A tyrosine sits at the heart of this binding site, on a helix that also carries an exposed leucine and a pair of arginines. The target was an HTH araC/xylS-type domain-containing protein from Collinsella, and the binder was a helical miniprotein of 70 residues.

Target sequence: MLADLCAALITHLIRSNEPDIASQESVKKDSELVGRIHEYVAQHYREGRLSALADELGYDTSYLSAYIKRETAHTFKQLVNEERMRHAIRMLRNSQEPIYKIAQNVGISNLTQFYRRFHEYAGMTPQEYRTSPLR

Starting binder: MDIIKKIKYEILENLIDEIFKNGKLSESSKKIAEYLAELADEDDPNFSKSISKVAKNPYPEALYLEEDDD

Backbone model:
Amino acid sequence: MLADLCAALITHLIRSNEPDIASQESVKKDSELVGRIHEYVAQHYREGRLSALADELGYDTSYLSAYIKRETAHTFKQLVNEERMRHAIRMLRNSQEPIYKIAQNVGISNLTQFYRRFHEYAGMTPQEYRTSPLR
Amino acid sequence: MDIIKKIKYEILENLIDEIFKNGKLSESSKKIAEYLAELADEDDPNFSKSISKVAKNPYPEALYLEEDDD
Repeated sequence: MLADLCAALITHLIRSNEPDIASQESVKKDSELVGRIHEYVAQHYREGRLSALADELGYDTSYLSAYIKRETAHTFKQLVNEERMRHAIRMLRNSQEPIYKIAQNVGISNLTQFYRRFHEYAGMTPQEYRTSPLR
Repeated sequence: MDIIKKIKYEILENLIDEIFKNGKLSESSKKIAEYLAELADEDDPNFSKSISKVAKNPYPEALYLEEDDD
């Protein structure tokens, strides 16, 4: 649970500090593909689909799905949703846009879905987040 | 028309917020949701879908079981 998440985070941080010299070629190929996945999510979080990414990269969709889960510990949909929520949070704090327009802007036109996903992500509603004294 | 859309969405946002904060809608909020769902206009299917869901099942667990559209 929480201890497992902390251990995974610490292991990731240790890895980023130590192995970058010793195994350049295989790490380079994996980090290039992971980097392209994150780039696609960053550019296309509103509308992106795993099948479109798979086609762009020249992979079978099922293979790419398994690859993403293995390398990032998240599904493609989870990566997209996290990007959508990061942008939603930025808009909630930095604008006076109505919440339904924020939902549309991040690619979630169903307002009940937006509230649910945001509540799962942030532990509170978008209105509560906007009025929260902590950020 | 823009003003009416903003008002309808503000009411919808407040209803959803009440469900998550309080675990249910008050009786007056239920009546408001039911009325808006009956008046929901075909020009905005996103509003109509959301208000109908809120009117029919105004509980957080019903919203958590909703499948993602994307």

That tyrosine is the target's Y115. In the starting model, binder helix 1 lay across it and the nearby L111, helices 3 and 4 added further contacts, and an acidic tail reached the target's R84, R116 and R117. All structures and binding effects described here came from computation, not from experiment. Each variant was made from the running best and compared with it.

## Variant 1: D17P

With D17P in helix 1, predicted affinity fell. The binder's aspartate had hydrogen-bonded to target T125 and rested against Q127. Proline touched target Y115 instead, and the bond from binder N14 to target Q127 also disappeared. The lost polar contacts probably mattered, as may proline's tendency to distort a helix.

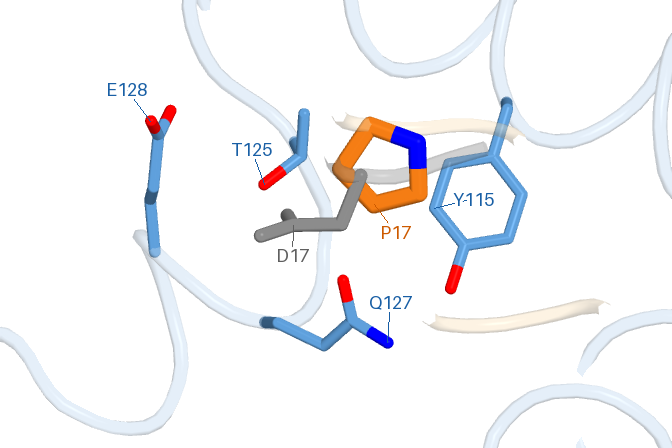
D17P beside target Y115, T125, Q127 and E128, with the old side chain in gray, the new one in orange and target residues in blue. The close-ups each come from a single predicted structure, whose polar contacts are dashed; a bond that most other predictions lack is treated as absent in the text.

## Variant 2: D17F+D70S

The pair D17F+D70S ranked lower than the starting design. Phenylalanine lay against target T125, Q127 and E128 but could not replace the aspartate's hydrogen bond. At the tip of the tail, serine gave up the salt bridges to target R84 and R117. Each edit removed a well-placed carboxylate, so either could have been responsible.

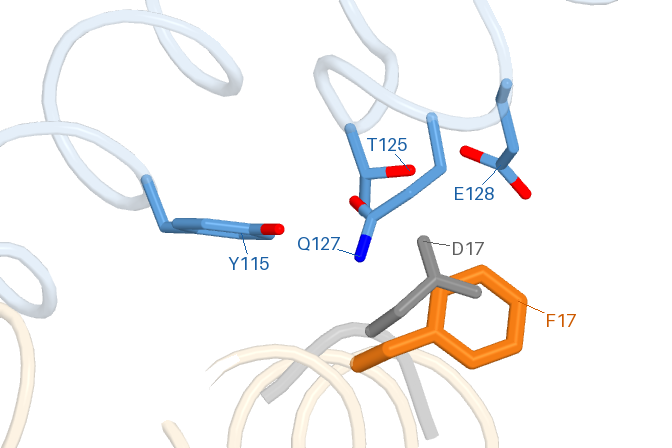
D17F with target Y115, T125, Q127 and E128.

## Variant 3: S50Y

S50Y, in helix 3, made the modelled interaction far weaker. The small serine had hydrogen-bonded to target N110 and the backbone of L111. Tyrosine only leaned on those residues and bonded to the backbone of target S109, while binder N46 lost its hold on S109. The ring was probably too bulky for such a close approach.

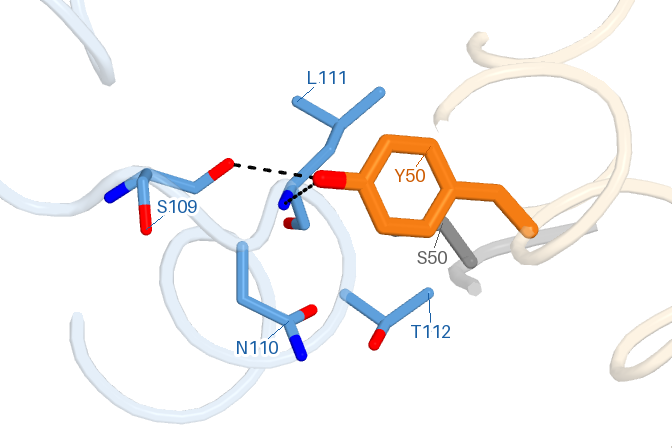
S50Y near target S109, N110, L111 and T112.

## Variant 4: I16L+K21H

Combining I16L+K21H in helix 1 left predicted affinity about the same. Leucine covered the same target patch as isoleucine, made of L111, T112 and Y115. Histidine stayed against target E128 and added a hydrogen bond to it, while bonds to target I99 and T112 were lost elsewhere. The starting design remained the running best.

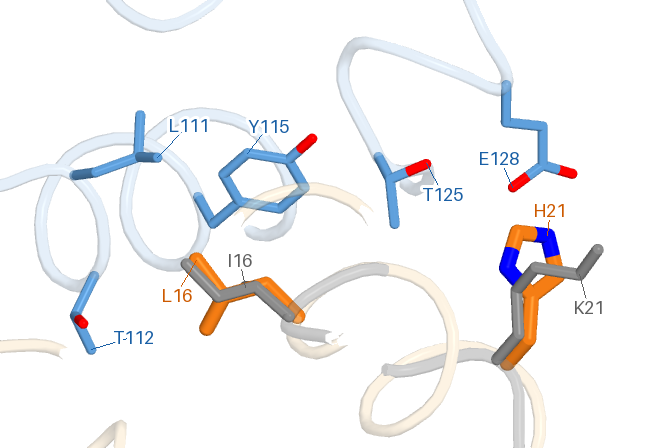
I16L+K21H with target L111, T112, Y115, T125 and E128.

## Variant 5: Y9E

Predicted affinity was lower with Y9E in helix 1. The binder's tyrosine had nestled against target Y100. Glutamate still reached that ring, but a charged, flexible side chain is likely a poorer partner for it than another aromatic. Binder N46 also lost its hydrogen bond to target S109.

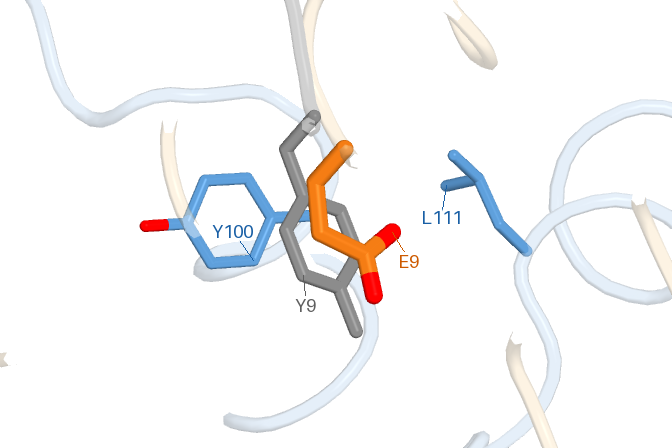
Y9E beside target Y100 and L111.

## Variant 6: E10R+I16L

With E10R+I16L in helix 1, predicted affinity rose, and this variant became the running best. Position 10 had no lasting contact with the target before or after, and L16 kept the isoleucine's contacts with target L111, T112 and Y115. Binder S50 gained a hydrogen bond to target T112, but binder N14, F20 and N46 lost contacts.

These shifts do not readily explain the gain. Leucine had brought no benefit alongside K21H, but neither of the present edits was tested alone, so the credit belongs to the pair. Both were carried forward.

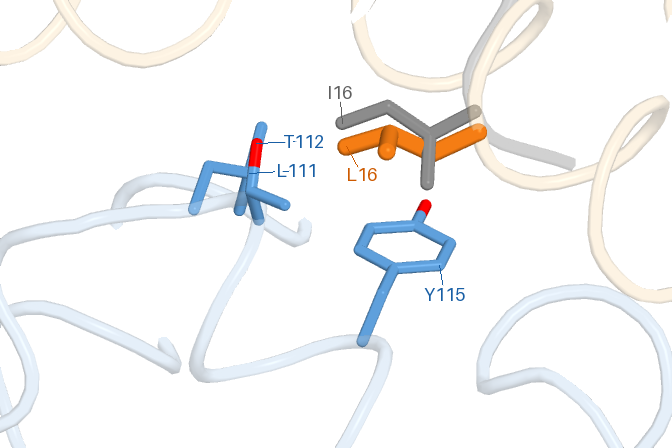
I16L against target L111, T112 and Y115.

## Variant 7: K21Y+D69S

K21Y+D69S ranked lower than the new running best. On helix 1, tyrosine only grazed target E128, where lysine had made steady contact. In the tail, serine lost the aspartate's hydrogen bond to target Q113. Binder S50 and L63 also lost contacts with target T112, so the cost could not be pinned on one site.

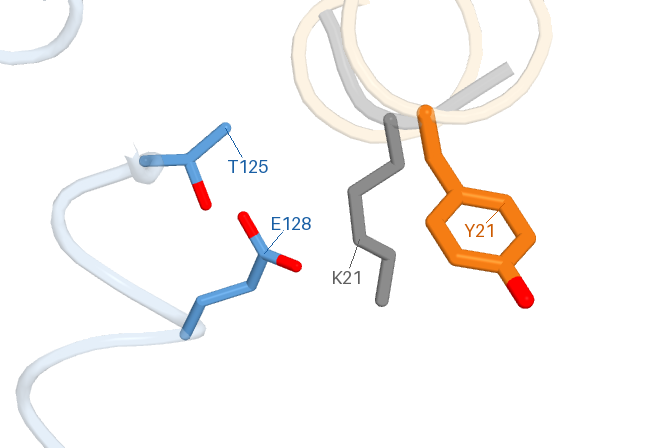
K21Y near target T125 and E128.

## Variant 8: E34K

Reversing a charge in helix 2 with E34K made little difference to predicted affinity. Neither glutamate nor lysine engaged the target, as fits a position away from the interface. The edit was not kept.

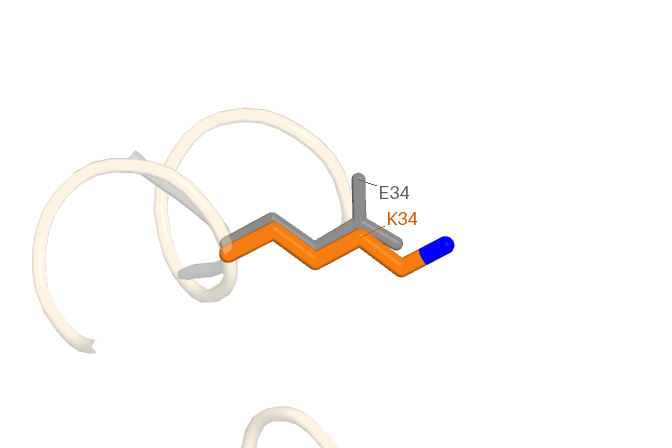
E34K, with no target residue close enough to be drawn.

## Variant 9: E13S+D17L

After E13S+D17L in helix 1, predicted affinity fell sharply. Binder E13 had hydrogen-bonded to the backbone of target I99 and Y100, and binder D17 to target T125. The variant could not be placed reliably on the target, so its contacts are unknown. Removing both carboxylates plausibly cost helix 1 its polar anchoring.

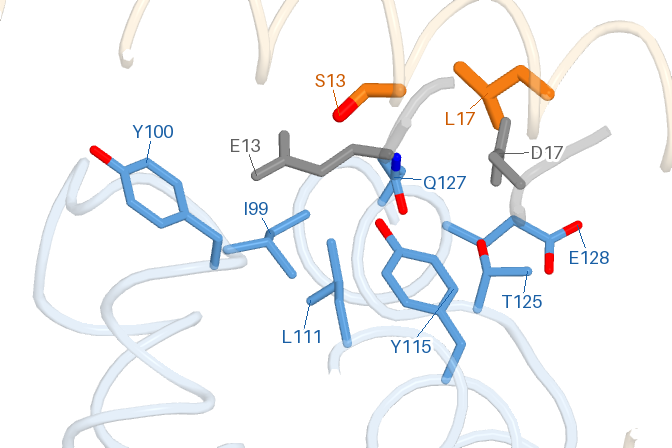
E13S+D17L laid onto the earlier design's pose, with target residues including I99, Y100, T125 and Q127.

## Variant 10: P60V

The modelled interaction got stronger with P60V in helix 4, and the edit joined the running best. Neither proline nor valine made steady contact with the target. Hydrogen bonds appeared elsewhere, however: from binder N14 to target Q127, and from the binder's backbone at E13 and D69 to target Y115 and Q113, respectively. Replacing a rigid proline may have let the binder settle more comfortably, an indirect effect that the contacts can only suggest.

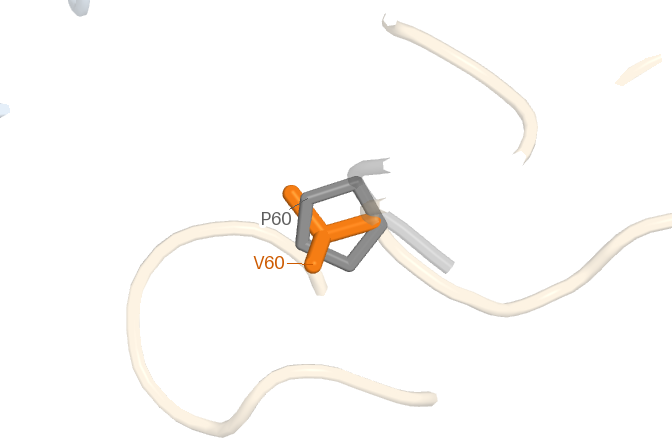
P60V, with no target residue near enough to show.

## Variant 11: E13D

Shortening a helix 1 side chain with E13D left the ranking essentially unchanged. Aspartate lost the glutamate's bond to the backbone of target Y100, but stayed against I99 and bonded to Y115 through its side chain. The new bond may have offset the old one. The running best kept its glutamate.

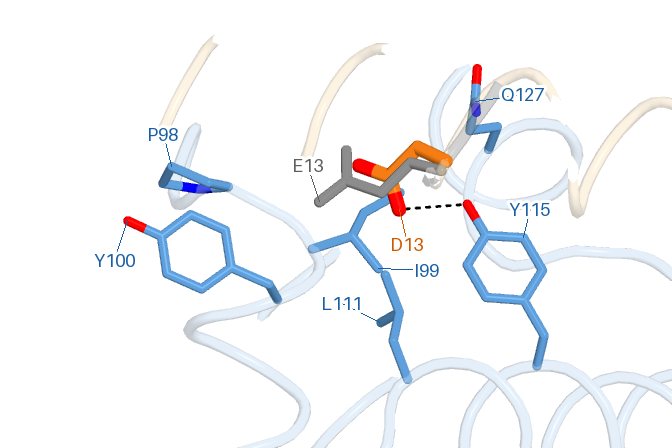
E13D among target residues including I99, Y100, Y115 and Q127.

## Variant 12: K5R+D68E

K5R+D68E lowered predicted affinity. Position 5 in helix 1 merely traded a glancing contact with target Y100 for one with Q104. In the tail, D68 had formed salt bridges with target R116 and R117, whereas glutamate held only R117, and binder D69 let go of target Q113. The longer side chain may have shifted the tail, though its effect was not separated from that of K5R.

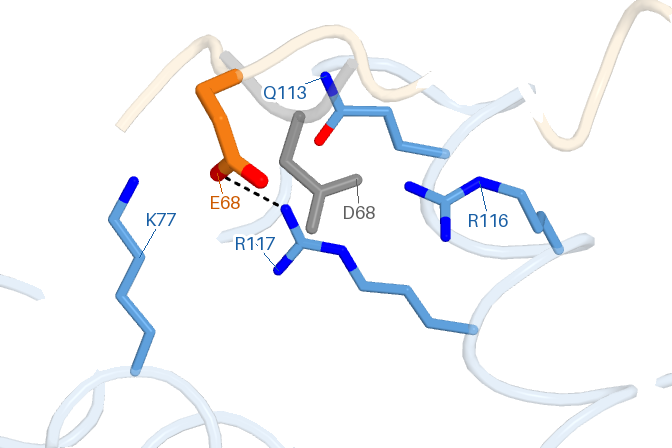
D68E with target K77, Q113, R116 and R117.

## Variant 13: D17G+E67M

With D17G+E67M, the modelled interaction got weaker. Glycine, which also tends to loosen helices, lost the aspartate's contacts with target T125 and Q127 and only brushed Y115. In the tail, methionine gave up a faint contact with target Q113. The result fitted the earlier losses at binder position 17, although E67M may have contributed.

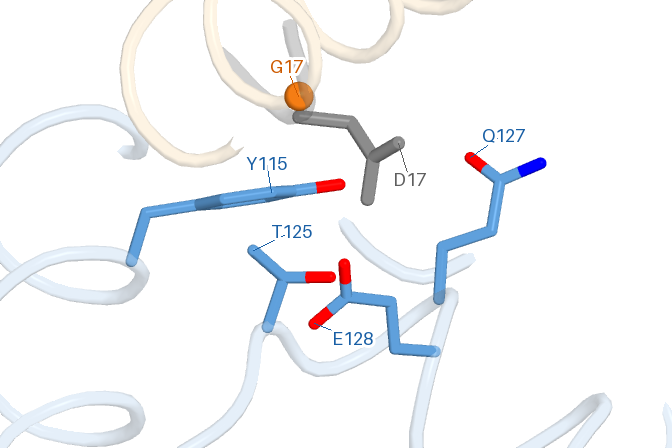
D17G near target Y115, T125, Q127 and E128.

## Variant 14: A62P

A62P, in helix 4, ranked about level with the running best and was not kept. Neither residue had a stable contact with the target. Elsewhere, hydrogen bonds formed to target I99, N110 and T112 while others to Y115 and Q127 broke, with no apparent net effect.

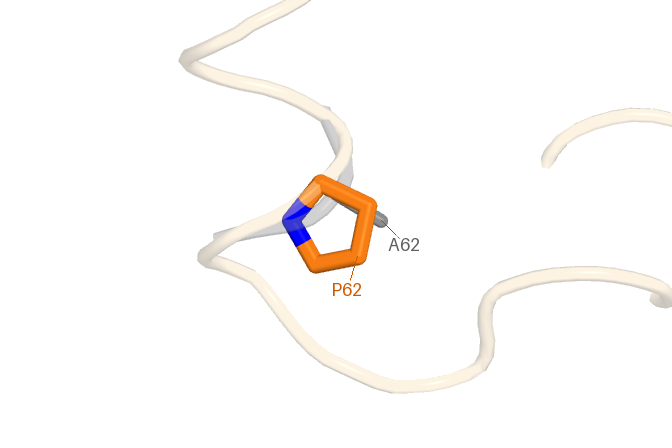
A62P, with no target residue within drawing distance.

## Variant 15: N14Y+D70E

Predicted affinity fell with N14Y+D70E. On helix 1, tyrosine lost the asparagine's hydrogen bond to target Q127 and found no new partner. At the end of the tail, glutamate preserved the salt bridges to target R84 and R117, but its backbone no longer bonded to K77. Either edit, or both, could account for the drop.

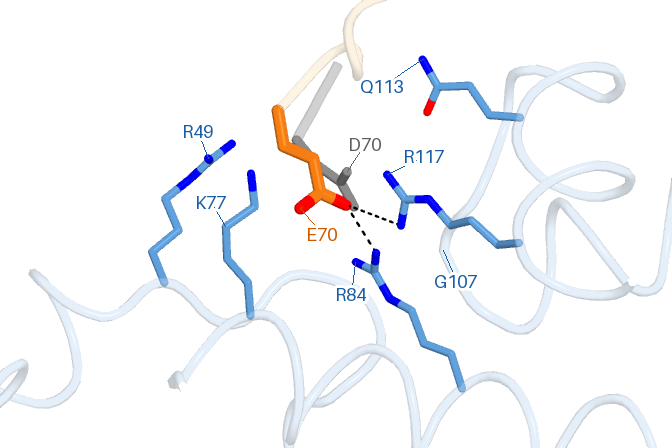
D70E with target residues including K77, R84, Q113 and R117.

## Variant 16: K21D

The helix 1 edit K21D left the modelled interaction about as strong as before. Lysine had rested against target E128, and aspartate put a like charge beside it. Binder Y64 also lost its bond to target H119, while binder E66 gained one to target T112. Position 21 appeared tolerant even of an unfavorable charge, but the edit was not carried forward.

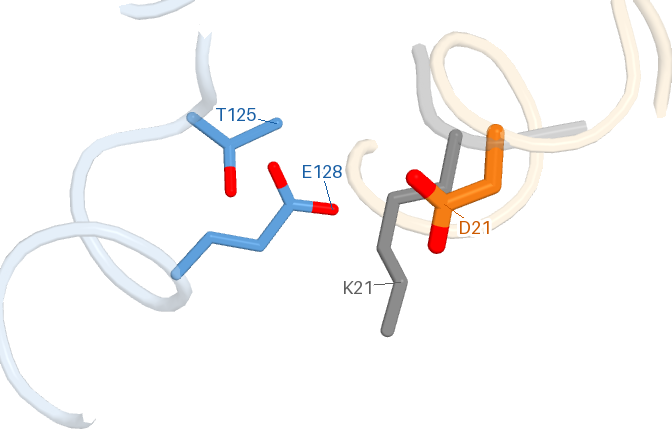
K21D beside target T125 and E128.

## Variant 17: E67P

Predicted affinity held steady with E67P in the tail. Glutamate had only skimmed target Q113, and proline bonded to it through the binder's backbone. This particular acidic side chain seemed dispensable, and the running best stayed as it was.

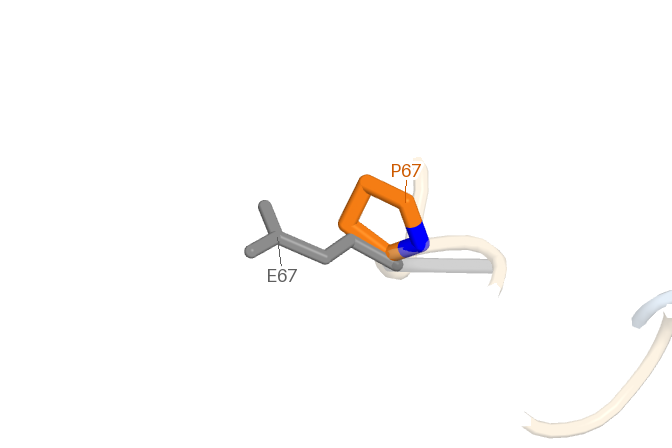
E67P, with no target residue close enough to appear.

## Variant 18: E13D+K21R

E13D+K21R, both in helix 1, ranked about the same as the running best and were not kept. Aspartate again lost the bond to the backbone of target Y100, this time bonding to Y115 and Q127 through its side chain. Arginine lay against target E128 much as lysine had. Both positions seemed to accept a close chemical relative.

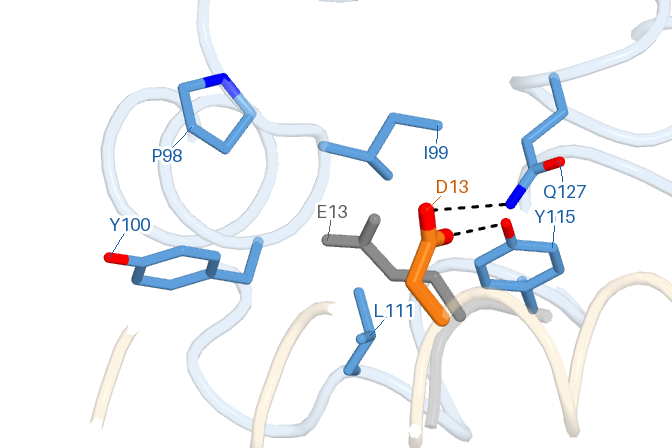
E13D with target residues including I99, Y100, Y115 and Q127.

## The final design

The best design overall was variant 10, carrying E10R+I16L+P60V. Its predicted affinity was far higher than that of the start, and its interface was modelled with confidence.

Final binder: MDIIKKIKYRILENLLDEIFKNGKLSESSKKIAEYLAELADEDDPNFSKSISKVAKNPYVEALYLEEDDD

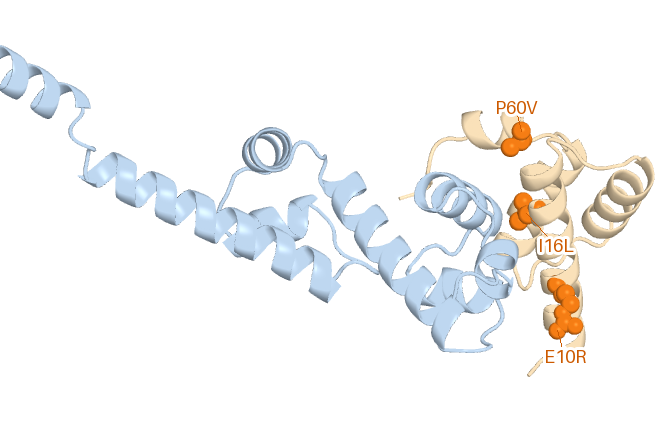
The final complex, with the target in pale blue, the binder in pale orange and the side chains that differ from the start as orange spheres.

## What this target wants

The predictions favor a helix 1 that combines hydrophobic cover with polar anchors. That means an aromatic at binder position 9 against target Y100, and nonpolar side chains such as L12, L16 and F20 over target L111 and Y115. Binder position 13 accepted either glutamate or aspartate. Position 17 is best left as an aspartate bonded to target T125, since every variant that replaced it ranked lower.

In helix 3, the models favor a small hydrogen-bonding residue at position 50, next to target N110 and L111. In helix 4, L63 and Y64 lay against the target's central helix, though neither was varied. The tail did best with aspartates at 68 to 70, facing target R84, Q113, R116 and R117. Even variants with glutamate at 68 or 70 ranked lower, although every edit in that stretch came with a second change.

The predictions argue against bulk at binder position 50, an acid in place of the ring at 9, and stripping the carboxylates from 13 and 17. They leave room for variation at 21, 34, 62 and 67. They also favor looking beyond the contact surface, with arginine at 10 (paired with leucine at 16) and valine in place of proline at 60.